# An antibody Fv against a Bacteroides DUF7336 protein

One tyrosine, set on a strand of the target, touches all three heavy-chain CDRs of our starting antibody. The target is a DUF7336 domain-containing protein from Bacteroides. Every structure and binding effect here is computed, and nothing has been measured.

Target sequence: MFGTNDYFHIMKKVYYALYHVYEDEQANKDEEKFIGLFSTARKARQVIEELRYLPGFNKFPKKNFELYHVEIDFSNWKEGFTTIYY

Starting Fv: VH: QVQLQESGPGLVKPSETLSVTCTVSGGSISDINYDWGWIRQPPGKGLEWIGSIRYRRSALYNPSLKSRVTISVDTSKNQFSLKLSSVTAADTAVYYCARVTPTFVLQSGRLYLGYLDHWGQGTLVTVSS VL: DIQMTQSPSTLSASVGDSVTITCRASQSINNLLAWYQQKPGKAPKLLIYKVSNLQSGVPSRFSGSGSGTEFTLTISSLQPDDFATYYCQQSTPNSITFGQGTKLEIK

This is the structural model for those sequences.
């Protein structure tokens, strides 16, 4: 019989965060564009193929797209809120 | 299974450049899912992050040290190195290398530097005349 | 720059006690707070990441909590192996900052 903690470790859920990154020599820092968060690497690669030939992206090799394995399981909202109408 | 080992001279003269190299085994410094960092600890004192580098990205440095520090990568040897120029006695410390695991923050869409899950054993560098 | 201040600086306790160490940030931070244990002559060891997640192999008597500017490490039922120095650590996309440390001594 598997323990709950052992089973959870084996079946952890992984998401894929896609970025495009290049070095801006004038700013002396990396320019990072967050493209999206995907449930599978295949979906992220499909987006890479859609973007890589578009203006801006087409000035860089495909390796400037970076795909990170990420875990998501927390709330970003900890407080109440107040709506401001204009 | 990732292991990190610092190496370098244990003694450096004032005004010279301190140099330490970290050799990574059981993993690749070209793995973009990790950053590679340098941390120091003066004897009897706390921990200070010096800087970190991710493969194919610009290094990040502690602002208090930025003018004197350079971190570089040698992928052929699976190593990364620290150089700290113009040292004084205040730079005497144990120097650690570590693997940094970045953390994605959904609200910002950014990778934060995260936490240090593997450390080298550390090497003492003494700055003395 | 975000400053991390730990309290107390030194804490004396006996085996079997429960203790709490506090880490306070100079401004609100994300819940990316980590805790490390360091024994004399050894490298720090990651205990807790993302405020409350235990690193693999860390005993369940260690726990973390907090949000915003105040975070705590609690060690229940202290063992002889737990007497060490503890550090908290925060990160941003561009920097890492440690607290100044808390030395946990045997009474």
């Amino acid at each position: 019989m598997f323990g709950t903690n052992d089973y959870f470790h084996i079946m952890k859920k992984v998401y894929y965060a896609l970025y495009h990154v290049y070095e801006d020599e004038q700013a002396n820092k990396d320019e990072e564009k967050f493209i999206g968060l995907f449930s599978t690497a295949r979906k992220a690669r499909q987006v890479i193929e859609e973007l890589r030939y578009l203006p801006g992206f087409n000035k860089f090799p495909k390796k400037n797209f970076e795909l990170y394995h990420v875990e998501i399981d927390f709330s970003n909202w900890k407080e109440g809120f107040t709506t401001i109408y204009y | 299974q990732v292991q990190l080992q610092e190496s370098g001279p244990g003694l450096v003269k004032p005004s010279e450049t301190l140099s330490v190299t970290c050799t990574v085994s059981g993993g690749s410094i070209s793995d973009i899912n990790y950053d590679w960092g340098w941390i120091r600890q003066p004897p009897g004192k706390g921990l200070e992050w010096i800087g970190s580098i991710r493969y194919r990205r610009s290094a990040l440095y502690n602002p208090s040290l930025k003018s004197r520090v350079t971190i570089s990568v040698d992928t052929s040897k699976n190593q990364f190195s620290l150089k700290l120029s113009s040292v004084t006695a205040a730079d005497t410390a144990v120097y650690y290398c570590a693997r940094v695991t970045p953390t994605f923050v959904l609200q910002s869409g950014r990778l934060y530097l995260g936490y240090l899950d593997h450390w080298g054993q550390g090497t003492l560098v003494t700055v003395s005349s | 720059d975000i400053q991390m201040t730990q309290s107390p600086s030194t804490l004396s306790a006996s085996v079997g006690d429960s203790v709490t160490i506090t880490c306070r940030a100079s401004q609100s931070i994300n819940n990316l707070l980590a805790w490390y244990q360091q024994k004399p002559g050894k490298a720090p060891k990651l205990l807790i990441y993302k405020v409350s997640n235990l690193q693999s192999g860390v005993p369940s008597r260690f726990s973390g909590s907090g949000s915003g500017t105040e975070f705590t490490l609690t060690i229940s039922s202290l063992q002889p192996d737990d007497f060490a120095t503890y550090y908290c650590q925060q990160s941003t996309p561009n920097s890492i900052t440690f607290g100044q440390g808390t030395k946990l001594e045997i009474k």

That tyrosine is Y68. It lies between a hydrophobic patch (A17, F34, L37, V70) and the acidic E32 and E66. Binder residues carry H: or L: for the heavy or light chain, and target residues have no prefix. Numbering is sequential along each chain.

## The hydrophobic patch and the Y68 strand

Problem. In CDR-H3, H:F104 rests on A17, F34, L37 and V70, and H:R110 forms a salt bridge with E32. Would you expect H:F104Y/H:R110Y to destabilise the complex?

Solution. Yes, severely, according to the prediction. No reliable pose emerges. A hydroxyl in a greasy patch and a lost charge pair could both hurt, and this mutant cannot separate them.

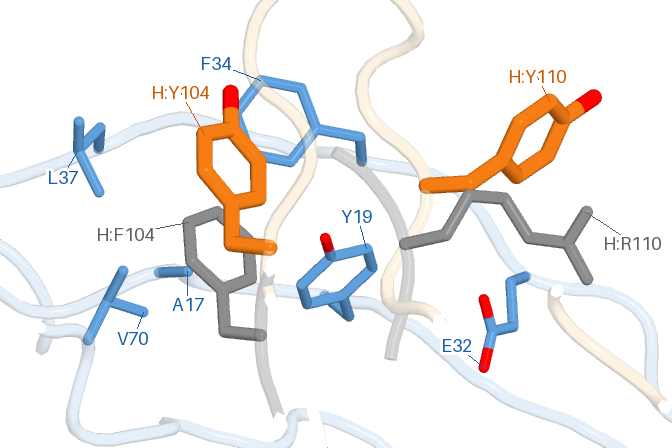
H:F104Y/H:R110Y near A17, E32, F34, L37 and V70, with old side chains gray, new ones orange and target residues blue. These views use one predicted model apiece and draw its polar contacts as dashes; the text counts only contacts that most of the models share.

Problem. H:I32, in CDR-H1, leans against E66 and Y68. Is the binder improved by H:I32K?

Solution. It appears not; predicted binding worsens, and the pose is uncertain. Lysine might pair with E66, but isoleucine's compact hydrocarbon probably covers Y68 better.

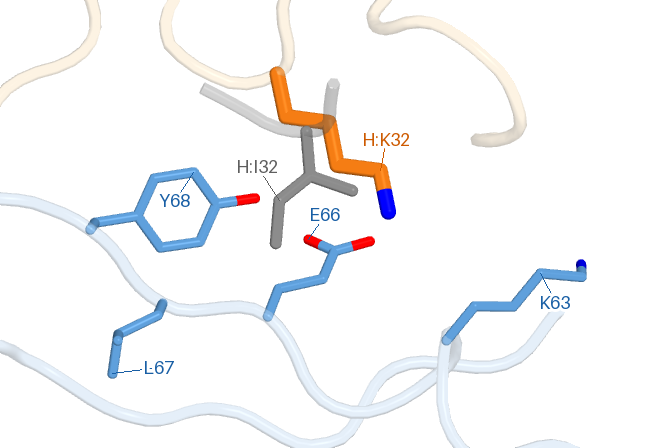
H:I32K beside K63, E66 and Y68.

Problem. Suppose we can only afford mutants that improve binding. Does H:F104M, replacing the ring on the hydrophobic patch, qualify?

Solution. It doesn't; predicted binding goes down, with no dependable pose. Methionine is hydrophobic but may be a less secure fit than a rigid ring.

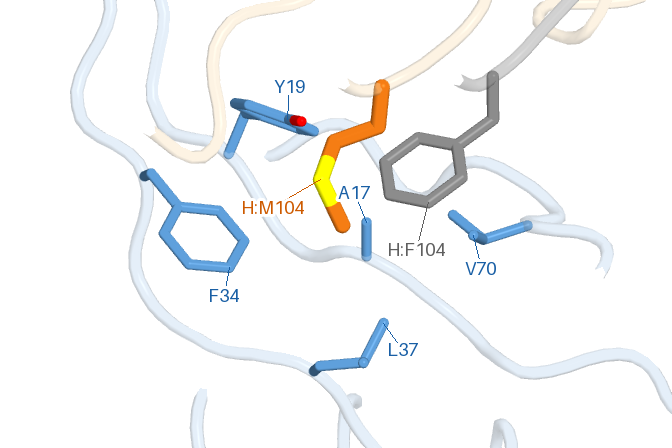
H:F104M with A17, F34, L37 and V70.

Problem. Neither H:P102 in CDR-H3 nor L:S95 in CDR-L3 makes lasting contact with the target. Does H:P102I/L:S95T retain less affinity than the running best?

Solution. No, it is predicted to hold more, and both mutations are carried forward. H:I102 grazes Y68, while L:T95 makes no consistent contact. H:N33 loses a hydrogen bond to the backbone of the target's H69, and H:R54 stops packing against Y68. These contacts hardly explain the gain, and neither mutation can claim it alone.

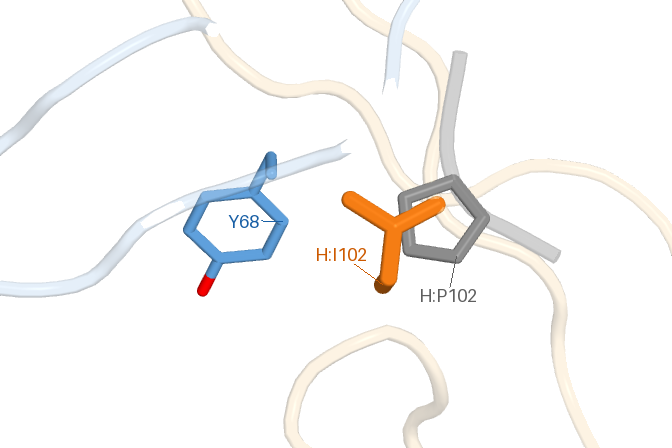
H:P102I next to Y68.

## The acidic residues and the CDR-H3 contacts

Problem. In CDR-H2, H:R56 lies against the similarly charged K63. H:R57 touches V21, forms salt bridges with E32 and E66, and hydrogen-bonds to Y68. Should H:R56L/H:R57Q destabilise the complex?

Solution. Yes, the complex is likely much less stable, and no convincing pose is found. Glutamine cannot replace the salt bridges, a loss that may outweigh any relief of repulsion near K63.

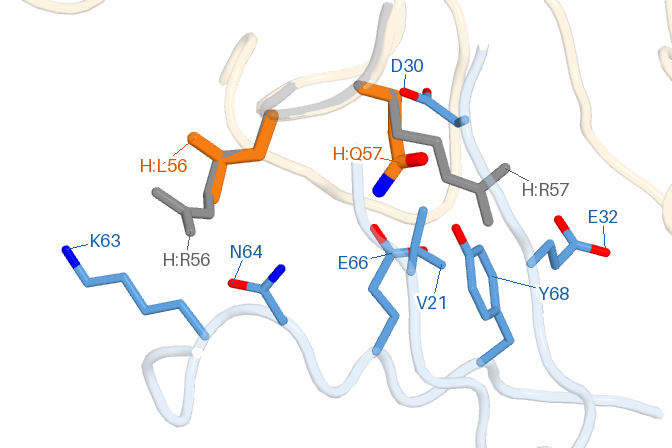
H:R56L/H:R57Q laid onto the earlier design's pose, near V21, E32, K63, E66 and Y68.

Problem. In the running best, H:F104 now touches Y19 as well as A17, F34, L37 and V70. Does H:F104M improve this version?

Solution. It appears not; predicted binding hardly changes. Methionine touches only V70, but H:N33 regains its bond to H69 and H:I102 settles against Y68, perhaps compensating. The cost of a mutation can depend on its background. We keep phenylalanine.

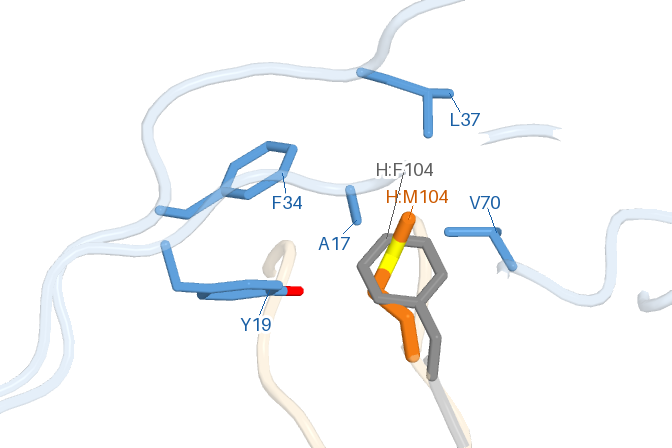
H:F104M among A17, Y19, F34, L37 and V70.

Problem. In CDR-H3, H:Q107 has no regular partner on the target, while H:L111 sits against Y19 and Y68. If we pay only for better binding, does H:Q107L/H:L111V qualify?

Solution. It doesn't; predicted binding drops sharply and the pose cannot be trusted. Valine may be too short to span the two tyrosines, though H:Q107L could also disturb the loop.

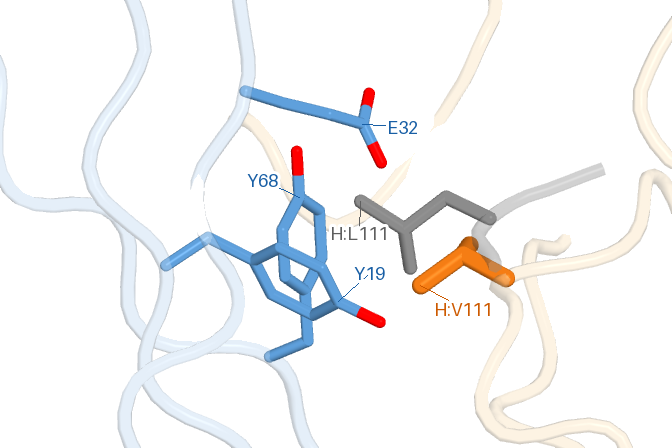
H:L111V near Y19, E32 and Y68.

## The rim of the site

Problem. H:S58, in CDR-H2, hydrogen-bonds to D30 through both its side chain and its backbone. Does H:S58I retain less affinity than the running best?

Solution. No, it holds more in the prediction and becomes the running best. Isoleucine keeps the backbone bond and lies across E23, N28, K29 and D30. H:R57 also gains contact with D30, and H:I102 with Y68. A compact, branched side chain may sit well here, since even polar neighbours offer carbon surfaces.

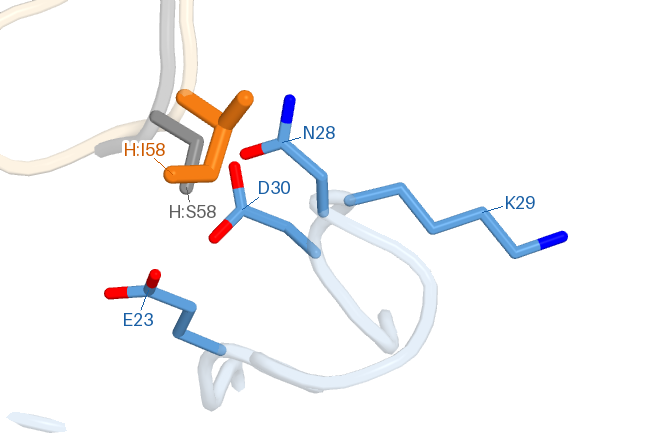
H:S58I against E23, N28, K29 and D30.

Problem. H:N33, in CDR-H1, hydrogen-bonds to the backbone of the target's H69. Would you expect H:N33P to destabilise the complex?

Solution. Yes, the predicted loss is large, and we keep asparagine. Proline touches Y68 but cannot donate a hydrogen bond. Since that bond comes and goes among other mutants, proline's constraint on the loop may matter more.

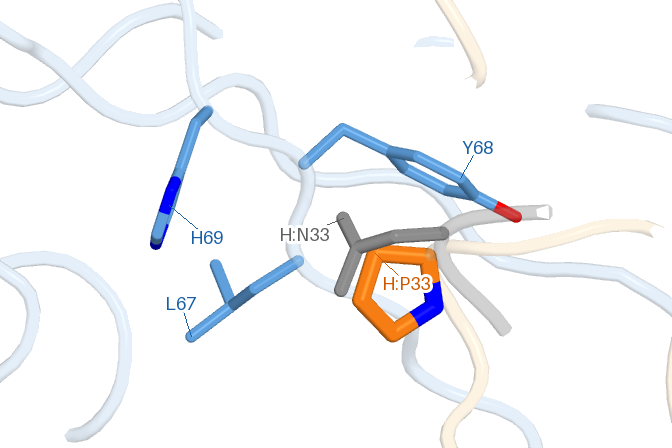
H:N33P beside L67, Y68 and H69.

Problem. H:G109, in CDR-H3, makes a backbone hydrogen bond to Y19. Is the binder improved by H:G109L?

Solution. It appears so; predicted binding strengthens, and the mutation joins the running best. The bond to Y19 survives, and leucine reaches F34. It probably buries hydrophobic surface that glycine leaves exposed.

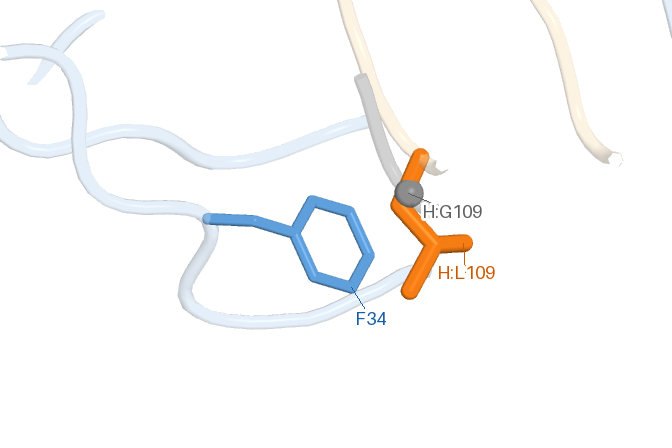
H:G109L next to F34.

## Around Y19 and Y68

Problem. H:F104 now covers A17, Y19, F34, L37, V70 and I72. Does H:F104S earn a place in a budget reserved for improvements?

Solution. It doesn't; predicted binding falls steeply and the pose shifts. Serine hydrogen-bonds to Y19 and touches Y68, and H:R54 gains a salt bridge with E66, but H:R57 loses its bonds to E32 and Y68. A small polar residue apparently cannot anchor the loop on this patch.

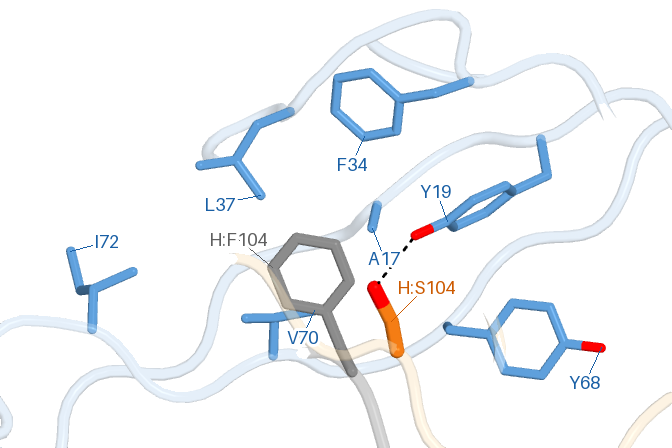
H:F104S with A17, Y19, F34, L37, Y68, V70 and I72.

Problem. H:L111 fits against Y19, E32 and Y68. Does H:L111F retain less affinity than the running best?

Solution. Yes, it is predicted to retain less. The ring keeps both tyrosines but loses E32, and H:F104 loses Y19 and I72. New light-chain contacts, L:N31 with N76 and L:K50 with F74, do not make up the difference. The larger ring may push its neighbour out of place.

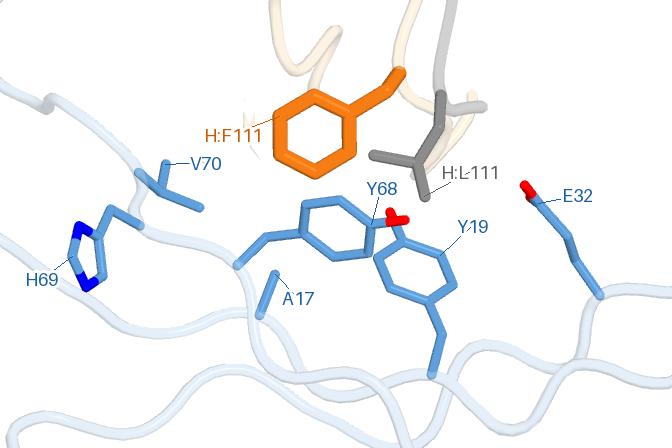
H:L111F near Y19, E32 and Y68.

Problem. H:R54, in CDR-H2, hydrogen-bonds to Y68, which H:L111 touches along with Y19 and E32. Should H:R54L/H:L111R destabilise the complex?

Solution. Yes, it is likely destabilised greatly, and no credible pose results. Leucine cannot make the hydrogen bond, and arginine puts a charge between aromatic rings, albeit near E32. Either could be responsible.

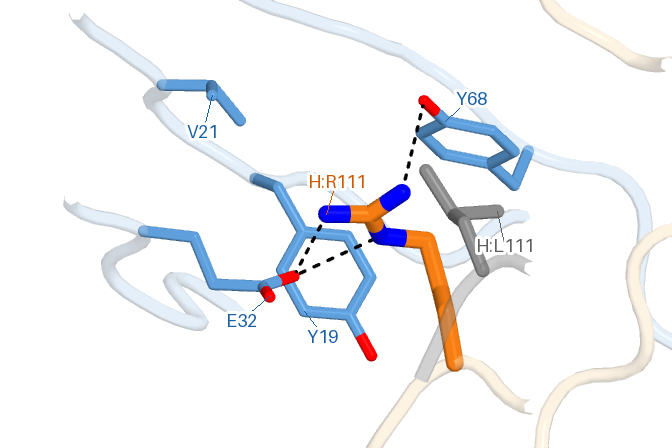
H:L111R among Y19, V21, E32 and Y68.

## The D30 segment and the central tyrosines

Problem. H:I58 covers E23, N28, K29 and D30, and H:L111 meets Y19, E32 and Y68. Is the binder improved by H:I58R/H:L111F?

Solution. It appears not; predicted binding worsens greatly. Arginine adds a salt bridge to E23 and a hydrogen bond to N28. H:F111 trades E32 for V70, H:F104 again loses Y19 and I72, and H:R57 loses D30. H:L111F alone costs less, so arginine probably adds to the damage despite its new bonds.

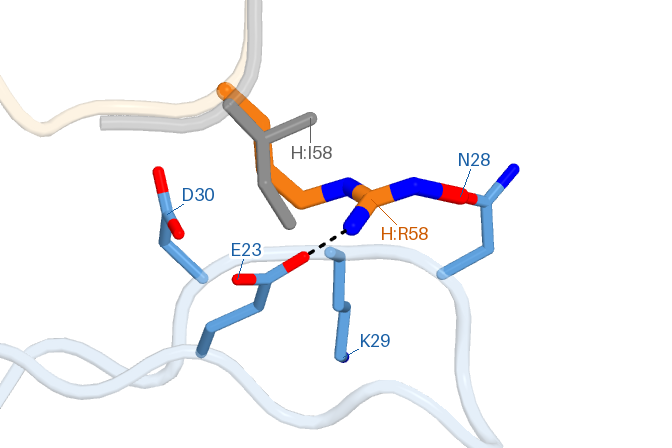
H:I58R with E23, N28, K29 and D30.

Problem. H:I58 packs along the D30 segment and H:L109 against F34, each also making a backbone hydrogen bond. With funds only for stronger binders, does H:I58N/H:L109W qualify?

Solution. It doesn't; predicted binding goes down. Both backbone bonds persist. Asparagine hydrogen-bonds to D30 but leaves E23, N28 and K29, while tryptophan reaches L37 as well as F34. H:R57 loses D30 and H:L111 loses E32, hinting at a looser fit that we cannot assign to either mutation.

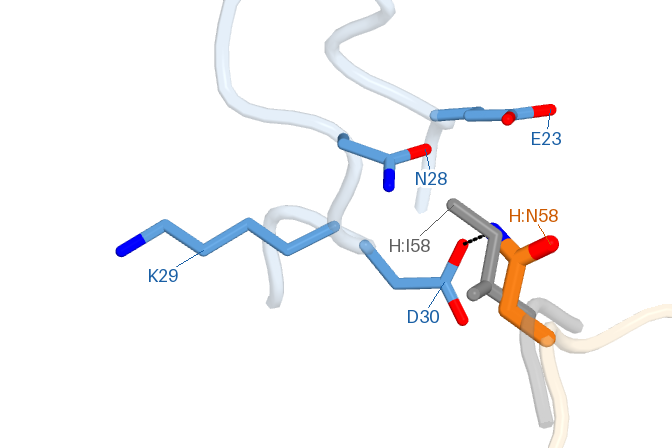
H:I58N beside E23, N28, K29 and D30.

Problem. Return to H:R54, bonded to Y68, and H:L111, against Y19, E32 and Y68. Does H:R54I/H:L111M retain less affinity than the running best?

Solution. Yes, far less is predicted, and the pose is unresolved. Methionine is a mild substitute for leucine, which casts suspicion on the lost H:R54 hydrogen bond, but neither mutation is tested alone.

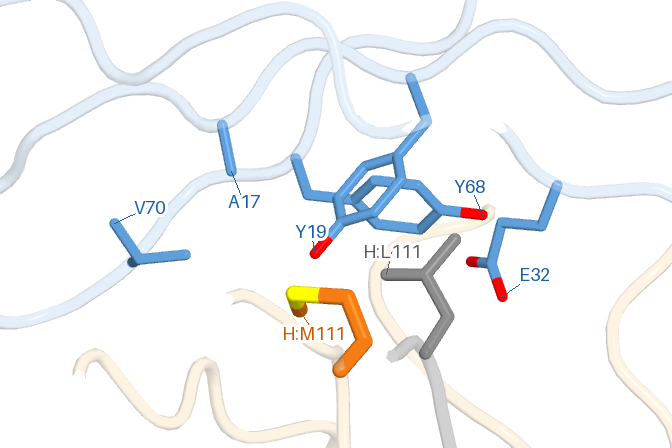
H:L111M near Y19, E32, Y68 and V70.

Problem. H:I58 touches E23, N28, K29 and D30. Would you expect H:I58T to destabilise the complex?

Solution. No, stability likely stays about the same, and isoleucine remains. Threonine gives up the broad packing and, like the original serine, bonds to D30 through side chain and backbone. Contacts alone do not explain why it matches isoleucine; their shared branching at the beta carbon may favor the same backbone shape.

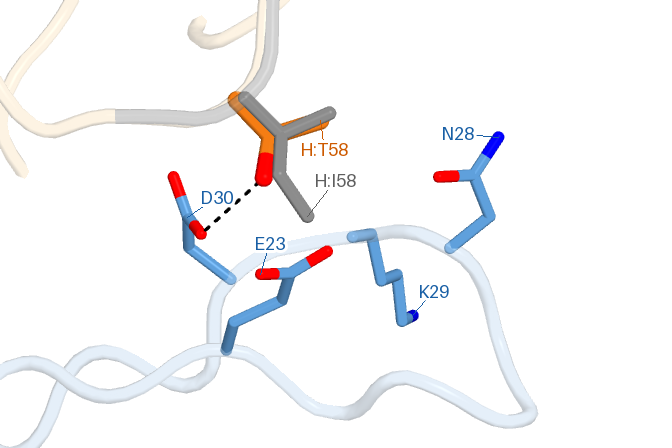
H:I58T with E23, N28, K29 and D30.

Problem. H:I102 rests against Y68. Is the binder improved by H:I102F?

Solution. It appears not; predicted binding worsens. Phenylalanine still touches Y68, and L:K50 gains a salt bridge with D73, but H:F104 loses Y19 and H:L111 loses E32. Extra bulk probably unsettles the rest of CDR-H3.

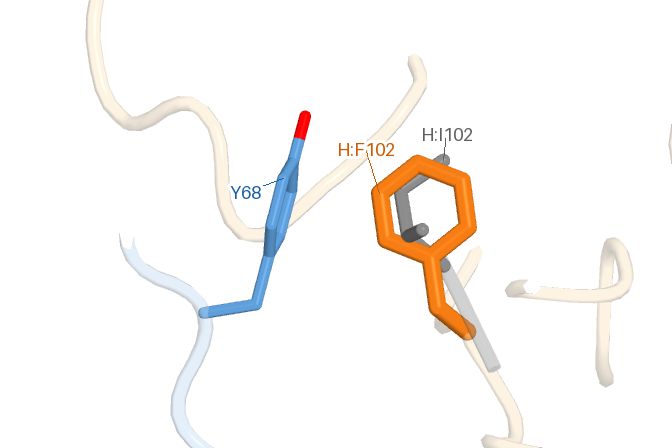
H:I102F next to Y68.

## The whole interface

The best design carries H:S58I/H:P102I/H:G109L/L:S95T. It is predicted to bind far better than the start, with moderate confidence in the modelled interface.

Final Fv: VH: QVQLQESGPGLVKPSETLSVTCTVSGGSISDINYDWGWIRQPPGKGLEWIGSIRYRRIALYNPSLKSRVTISVDTSKNQFSLKLSSVTAADTAVYYCARVTITFVLQSLRLYLGYLDHWGQGTLVTVSS VL: DIQMTQSPSTLSASVGDSVTITCRASQSINNLLAWYQQKPGKAPKLLIYKVSNLQSGVPSRFSGSGSGTEFTLTISSLQPDDFATYYCQQSTPNTITFGQGTKLEIK

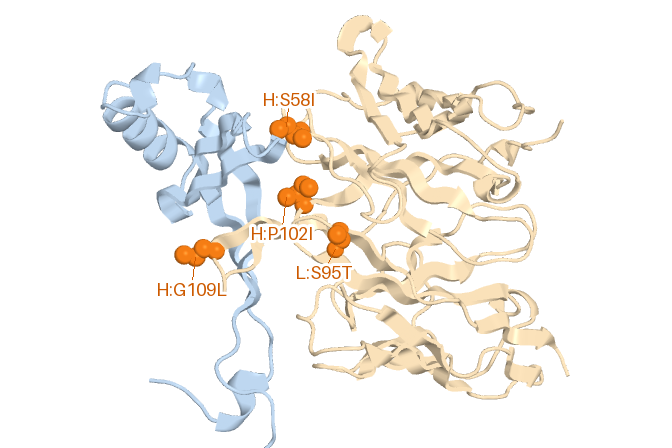
The final complex, target pale blue and binder pale orange, with side chains that differ from the start as orange spheres.

What does this target want? The predictions favor a large hydrophobic side chain at H:104, with phenylalanine covering the patch best and methionine tolerated in only one background. They favor medium aliphatic residues around it: H:L109 on F34, H:L111 against Y19 and Y68, and H:I32 and H:I102 on Y68. At H:58, a beta-branched isoleucine or threonine does best, keeping the backbone bond to D30.

They also favor keeping H:R57 for E32 and E66, and H:R54 for Y68, although that evidence comes from paired mutations. The changes to avoid are serine at H:104, lysine at H:32, proline at H:33 and phenylalanine at H:102 or H:111. In these models, a new contact is a poor trade when it displaces the packing around Y19 and Y68.